Interviewer: The target is an AsnC/Lrp ligand binding domain-containing transcription regulator: MTKNAGKIYLLINTEIGKERYVRDELRKLEHVNSADMITGRYDIIATLEGESVGEIFATVINSIRAIKGIVRTETNVVFN

The starting antibody Fv, numbered sequentially along each chain, is: VH: EVQLVESGGGLVQPGGSLRLSCAASGFDSIDSIAHWVRQAPGKGLEWVASILVIFSYKSYADSVKGRFTISADTSKNTAYLQMNSLRAEDTAVYYCARERFRDIDEREPLPEYWGQGTLVTVSS VL: DIQMTQSPSSLSASVGDRVTITCRASQSIRNALAWYQQKPGKAPKLLIYSADYLASGVPSRFSGSRSGTDFTLTISSLQPEDFATYYCQQDRSSKRTFGQGTKVEIK

Backbone model:
Amino acid sequence: MTKNAGKIYLLINTEIGKERYVRDELRKLEHVNSADMITGRYDIIATLEGESVGEIFATVINSIRAIKGIVRTETNVVFN
Amino acid sequence: EVQLVESGGGLVQPGGSLRLSCAASGFDSIDSIAHWVRQAPGKGLEWVASILVIFSYKSYADSVKGRFTISADTSKNTAYLQMNSLRAEDTAVYYCARERFRDIDEREPLPEYWGQGTLVTVSS
Amino acid sequence: DIQMTQSPSSLSASVGDRVTITCRASQSIRNALAWYQQKPGKAPKLLIYSADYLASGVPSRFSGSRSGTDFTLTISSLQPEDFATYYCQQDRSSKRTFGQGTKVEIK
Repeated sequence: MTKNAGKIYLLINTEIGKERYVRDELRKLEHVNSADMITGRYDIIATLEGESVGEIFATVINSIRAIKGIVRTETNVVFN
Repeated sequence: EVQLVESGGGLVQPGGSLRLSCAASGFDSIDSIAHWVRQAPGKGLEWVASILVIFSYKSYADSVKGRFTISADTSKNTAYLQMNSLRAEDTAVYYCARERFRDIDEREPLPEYWGQGTLVTVSS
Repeated sequence: DIQMTQSPSSLSASVGDRVTITCRASQSIRNALAWYQQKPGKAPKLLIYSADYLASGVPSRFSGSRSGTDFTLTISSLQPEDFATYYCQQDRSSKRTFGQGTKVEIK
């Protein structure tokens, strides 16, 4: 447990029918520990971890942005 | 209306220093990435440095690492490039660019903004 | 570091021509590639992001495509305002590298 360790829950809505594709692409990315299809307001929840939140975003944000079929994301940074 | 205004360019001797500024207006800089991109006369674009403003996470091109420092002041909505130990090959127009780094939303534009550049000339 | 090799370095074309420009990445960058247009004395303008998404306000004659590590910018019918220099840029990593550029000149 370091003071600067970063963890993010990313909530994702996809285009209809793209849920499995988006989940599978997320699972391939660095810093993505898990990605799961869920019920409720969002279609997918992903967990991201790294040495810091800044590092996570600097290394994966454009790769996430480049996944086809994402409609919206919501970033939830974990507080400790 | 979003505007980015670079300043601080000029003529400097090799080994000298300059500080470039990029003042933003009409744009909330805290959720942004600021970039410096340079272009030597008659040459292509070269990425120099970036900062994820809210986290102060900085990245540098190998050609400038150790000599240049990128920073941001959120209270002034301004990004900076401190350039030390300048060399002739650092002569270029320096552009500031800004983009939103957070969350995708197809209903909101994710615009990228550029300034008009400031010239840095390193010459004896 | 990821290197972007852009070709051709220049080309001459007439209004109405179909123009293609290519970039090759030295390693996989998935879809994390942007295309920029730059006119003399002006800042670069984003045309395409994520390999094939048009930026806001960009005419539909511009399109992007990917095959593995090869990326293509296509202008389906060249217009007078399209004579410019075009750059690809990878943004997979925090070290965002540009290709060398392609100058599109009037024939």

Where do they meet?

Designer: On the target's helical stretch from V53 to A66, the loop around K68 and the strand from V71 to V77. Every structure and binding effect here comes from computation, not measurement.

Interviewer: Does VH Y57→L + VL R96→E weaken binding?

Designer: Yes, sharply, the prediction says. VH Y57 in CDR-H2 lies against target G54, E55 and A58, while VL R96 in CDR-L3 grazes N62. The variant has no reliable pose, and the pair alone cannot show which swap is responsible.

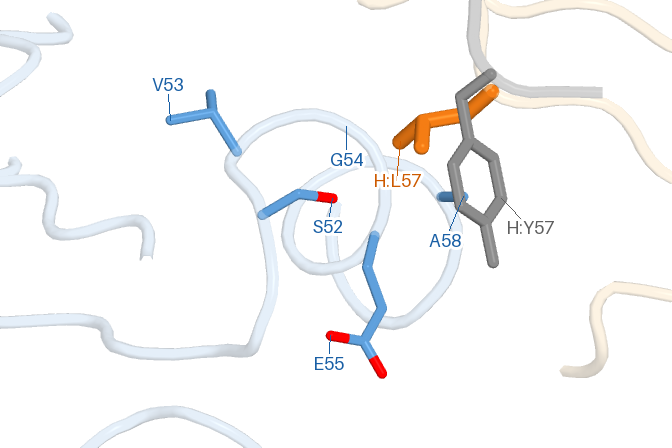
VH Y57→L, overlaid on the earlier pose near target G54, E55 and A58, with the old side chain gray, the new orange and the target blue. Each close-up shows one of several predicted models, with close polar atoms joined by dashes; the description keeps to bonds found in a majority of the models.

Interviewer: Statement: VH F55→M would impair recognition of the target. True?

Designer: True, predicted recognition suffers badly. This CDR-H2 ring covers target V53, G54 and F57, and methionine yields no dependable model. Glycine leaves the helix surface exposed, which probably suits a flat ring better than a flexible chain.

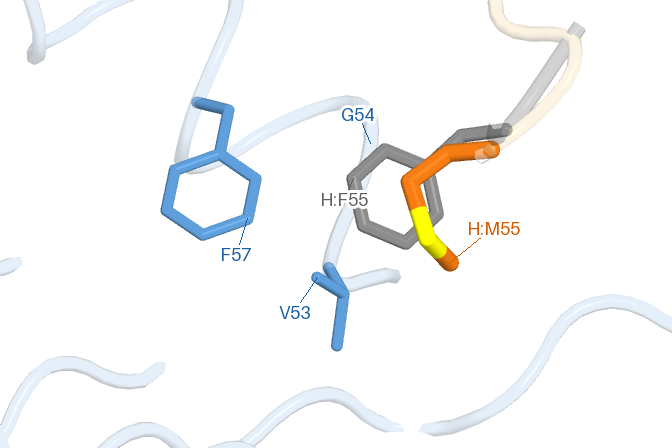
VH F55→M near target V53, G54 and F57.

Interviewer: Would VL Y53→E disrupt binding?

Designer: Yes, severe disruption is predicted. This CDR-L2 tyrosine rests on target K68, and with glutamate the pose is uncertain. Opposite charges look attractive, but VL D52 already pairs with that lysine, so a ring along its hydrocarbon stem may be more useful.

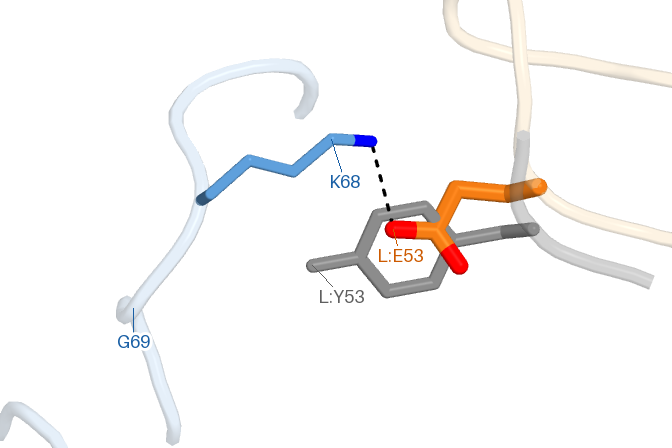
VL Y53→E near target K68 and G69.

Interviewer: What does VH Y57→L alone do to affinity?

Designer: It greatly reduces predicted affinity, again without a trustworthy pose, so this swap is damaging even with VL R96 intact. Leucine presumably cannot match tyrosine's broad cover of target G54, E55 and A58.

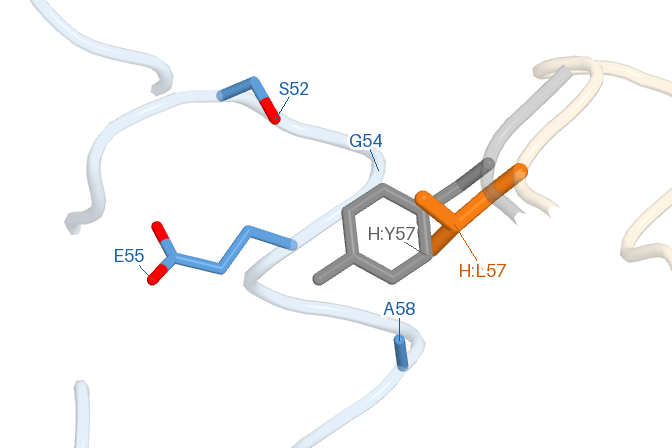
VH Y57→L near target G54, E55 and A58.

Interviewer: Consider VH D103→Q + VL A32→Y. Does it raise, lower or preserve binding?

Designer: It lowers predicted binding. VH D103 in CDR-H3 hydrogen-bonds to target T73 and T75, and VL A32 in CDR-L1 brushes A66. Glutamine might overreach the threonines, or tyrosine might crowd the helix, but no credible pose emerges to tell.

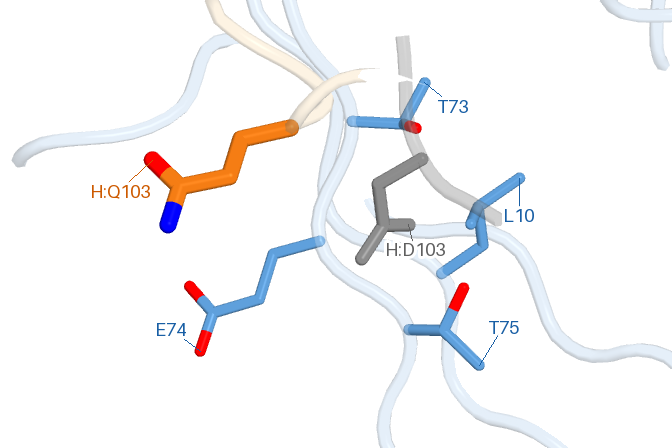
VH D103→Q, overlaid on the earlier pose near target T73, E74 and T75.

Interviewer: Could VH F101→M weaken the interaction?

Designer: Unlikely; it should stay similar. The CDR-H3 phenylalanine leans on target F57 and makes a backbone hydrogen bond to R65. Methionine merely skims R65, and VL S94 leaves A58, so those contacts seem dispensable here. The baseline keeps phenylalanine.

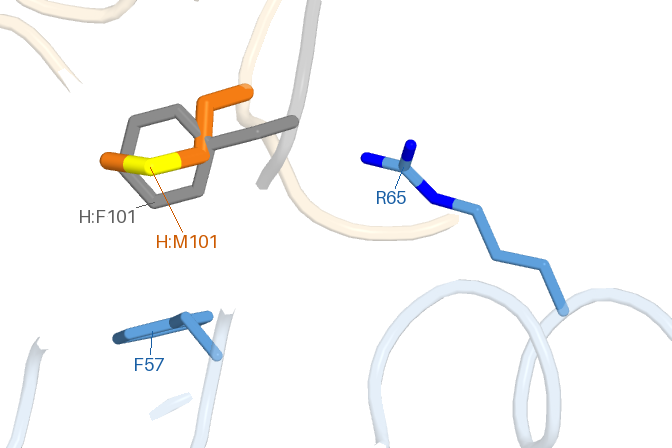
VH F101→M near target F57 and R65.

Interviewer: Does VH F101→T weaken binding?

Designer: Yes, in the prediction, and the pose becomes doubtful. Since methionine is tolerated, this spot near target F57 may need a long hydrophobic side chain rather than a ring as such. Threonine is short and polar.

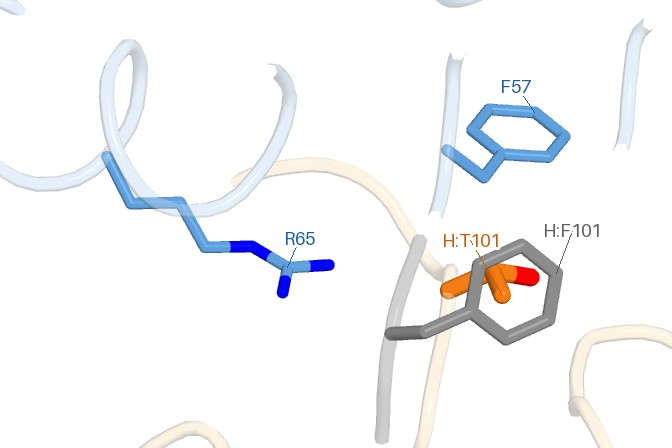
VH F101→T near target F57 and R65.

Interviewer: Statement: VH Y57→M would impair recognition. True?

Designer: True, heavy impairment is predicted, with no convincing pose. Neither leucine nor methionine replaces tyrosine over target G54, E55 and A58, suggesting that its ring, its hydroxyl or both matter.

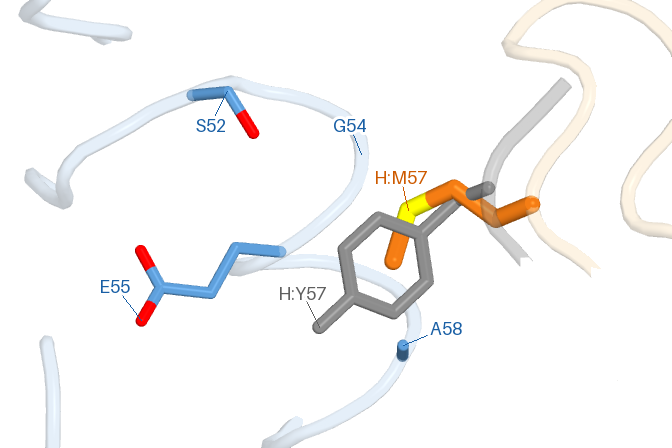
VH Y57→M near target G54, E55 and A58.

Interviewer: Would VL S94→M disrupt binding?

Designer: No, it enhances predicted binding, and this design becomes the baseline. Serine in CDR-L3 already touches target A58; methionine keeps that contact and adds a backbone-to-backbone hydrogen bond. Elsewhere, VH I104 gains I64 while VH L52 loses F57. A larger nonpolar side chain may seat the loop better against the helix.

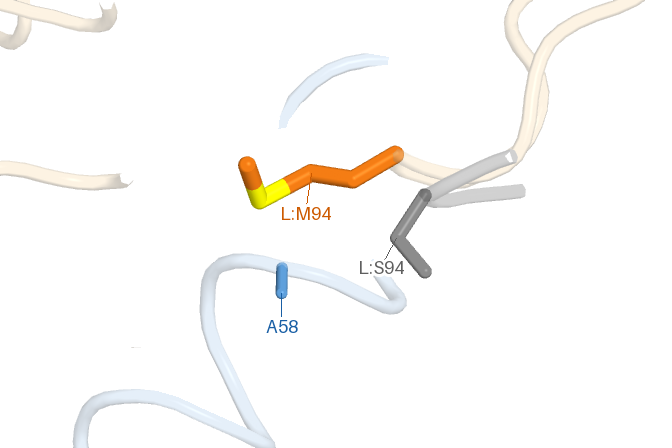
VL S94→M near target A58.

Interviewer: What does VL R30→I do to affinity?

Designer: It reduces modelled affinity. This CDR-L1 arginine forms a salt bridge with target E25, despite the positive K28 nearby. Isoleucine settles on A66 instead, while VL S50 loses A66 and VL N31 gains K68. The new packing apparently does not repay the lost charge pair.

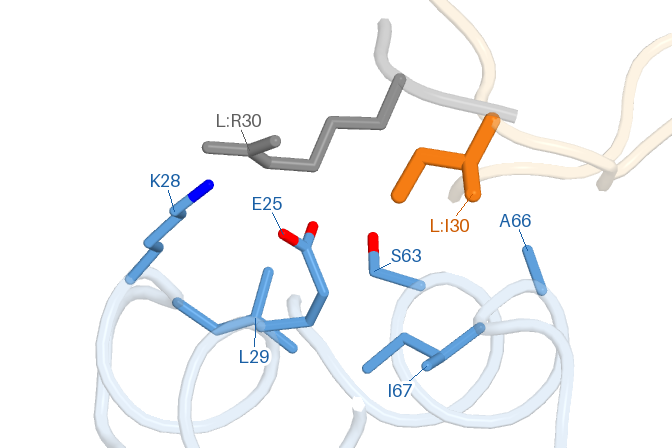
VL R30→I near target E25, K28 and A66.

Interviewer: Consider VH F55→Y + VL R96→Y. Does it raise, lower or preserve binding?

Designer: It raises predicted binding, and both swaps join the baseline. VH Y55 covers target V53, G54 and F57 as phenylalanine does, VL Y96 still only grazes N62, and VL Y53 regains its packing on K68. Those contacts explain little, and neither swap can take the credit alone.

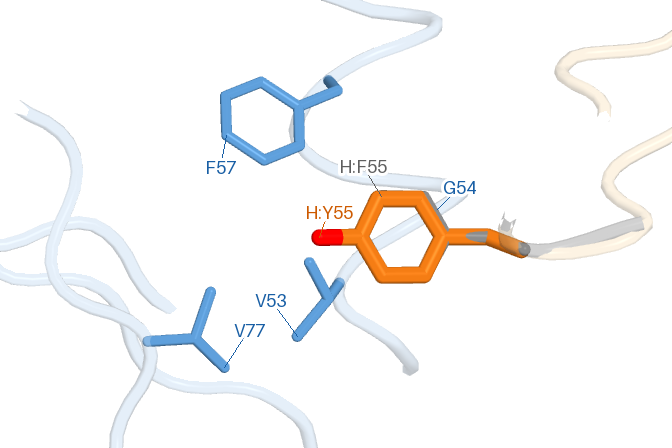
VH F55→Y near target V53, G54, F57 and V77.

Interviewer: Could VH R107→M weaken the interaction?

Designer: Yes, it likely weakens it greatly. Neither residue holds a steady target contact from this CDR-H3 position, yet VH D103 loses its hydrogen bonds to T73 and the T75 backbone, and its packing on E74. VH F101 gains I61 and VL R30 pairs with E25, evidently not enough. The arginine may support the loop's shape.

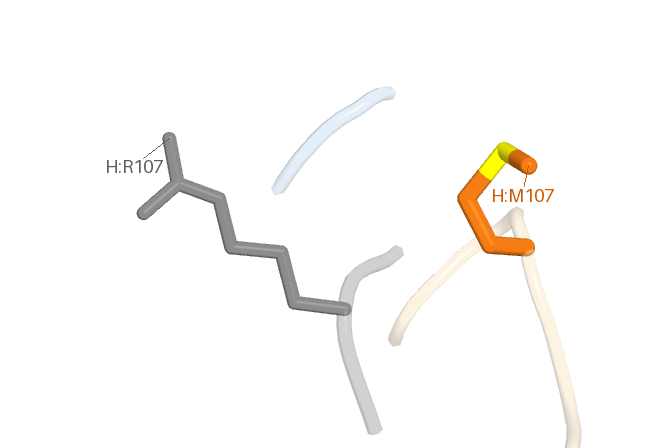
VH R107→M, with the old binder overlaid on the new pose and no target residue close enough to draw.

Interviewer: Does VL S93→N weaken binding?

Designer: No, predicted binding looks unaffected. Serine in CDR-L3 sits against target T59, whereas asparagine only brushes A58 and T59. VH E99 and R100 pick up polar contacts with R65, and VH F101 reaches I61, perhaps compensating. The baseline keeps serine.

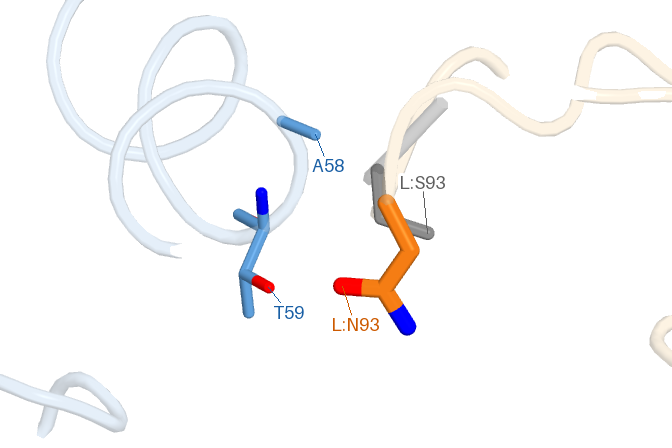
VL S93→N near target A58 and T59.

Interviewer: Statement: VH I104→S would impair recognition. True?

Designer: True, the predicted loss is large. This CDR-H3 isoleucine nestles among target I64, R65, I70 and T73, with its backbone hydrogen-bonded to T73. Serine bonds to the T75 backbone instead, VH D105 and R107 take up backbone bonds with T73 and V71, and VH D103 loses T73 and E74. The loop appears to slip along the strand without its hydrophobic anchor.

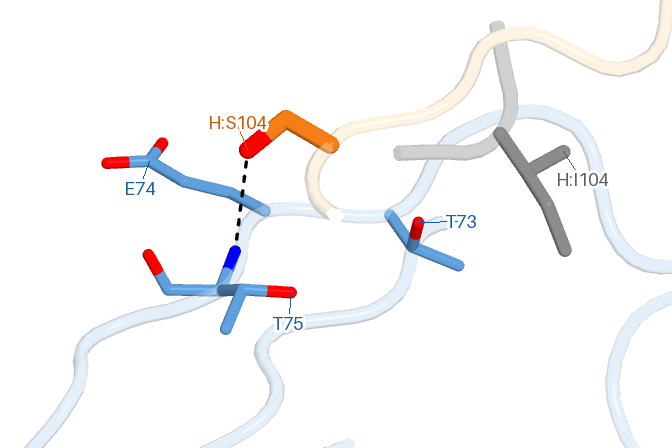
VH I104→S, with the old binder overlaid on the new pose, near target T73, E74 and T75.

Interviewer: Would VH D31→G disrupt binding?

Designer: No, modelled binding looks undisturbed. Neither residue at this CDR-H1 position consistently touches the target, and VL R30 picking up L29 brings no clear benefit. The baseline stands.

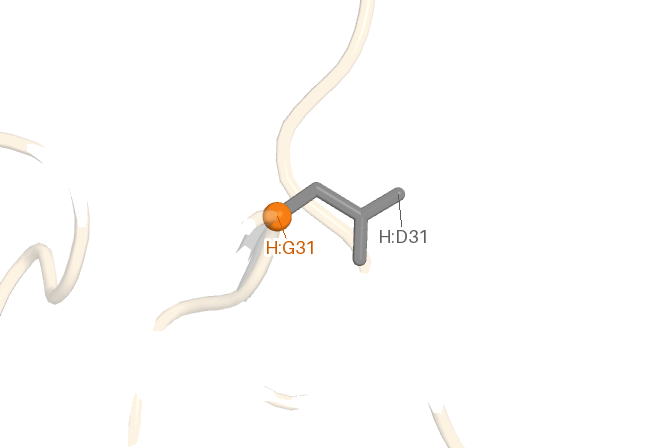
VH D31→G, with no target residue close enough to draw.

Interviewer: What does VH Y55→F + VH I104→L do to affinity?

Designer: It reduces predicted affinity steeply. VH F55 retains target V53, G54 and F57. VH L104 keeps the backbone bonds and touches R65 and I70, but no longer packs against I64 or T73; VL N31 gains K68. Isoleucine's branching may fit better, though the lost tyrosine hydroxyl could also contribute.

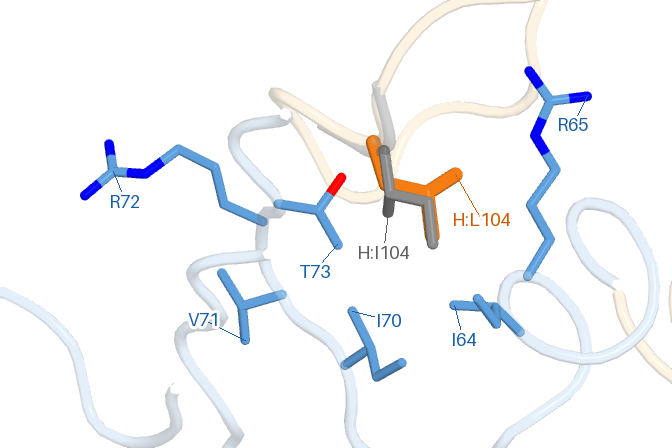
VH I104→L near target I64, R65, I70 and T73.

Interviewer: Consider VL A32→S + VL R92→G. Does it raise, lower or preserve binding?

Designer: It preserves predicted binding. VL S32 lightly touches target N62 and S63 as well as A66, while glycine in CDR-L3 gives up the backbone hydrogen bond from VL R92 to S63. Either both changes are minor or they cancel. Neither is kept.

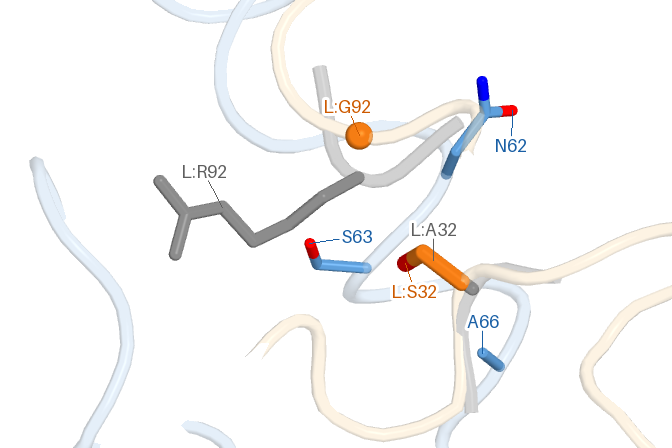
VL A32→S + VL R92→G near target N62, S63 and A66.

Interviewer: Which design comes out best?

Designer: The one carrying VH F55→Y + VL S94→M + VL R96→Y, predicted to bind far better than the start, with a confidently modelled interface: VH: EVQLVESGGGLVQPGGSLRLSCAASGFDSIDSIAHWVRQAPGKGLEWVASILVIYSYKSYADSVKGRFTISADTSKNTAYLQMNSLRAEDTAVYYCARERFRDIDEREPLPEYWGQGTLVTVSS VL: DIQMTQSPSSLSASVGDRVTITCRASQSIRNALAWYQQKPGKAPKLLIYSADYLASGVPSRFSGSRSGTDFTLTISSLQPEDFATYYCQQDRSMKYTFGQGTKVEIK

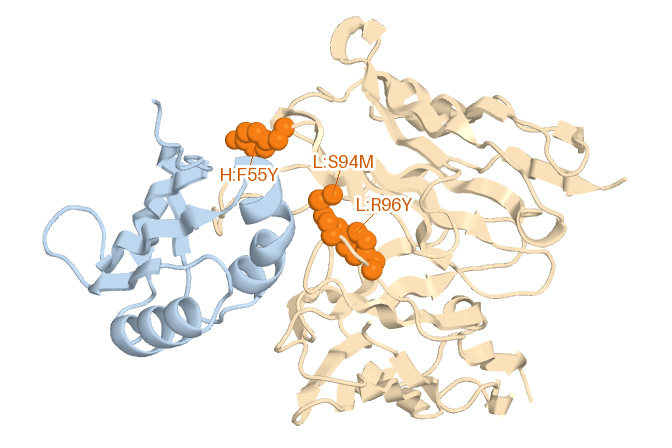
The whole final complex, with the target pale blue, the binder pale orange and side chains that differ from the start as orange spheres.

Interviewer: So what does this target want from a binder?

Designer: The predictions favor aromatic rings on the helix around target G54: tyrosine at VH 57, and tyrosine or phenylalanine at VH 55. They favor a sizeable hydrophobic residue at VH 101 near F57, methionine at VL 94 on A58, and tyrosine at VL 96 when paired with VH Y55.

Along the strand, the best model uses isoleucine at VH 104 between target I64 and I70, with VH D103 bonding to T73 and T75. Target K68 takes VL Y53's ring and VL D52's charge.

The predictions argue against trading VH 55 or 57 for non-aromatic side chains, putting glutamate at VL 53, or placing small polar residues at VH 101 or 104. They also favor keeping arginine at VL 30 and VH 107, even though the latter has no steady hold on the target.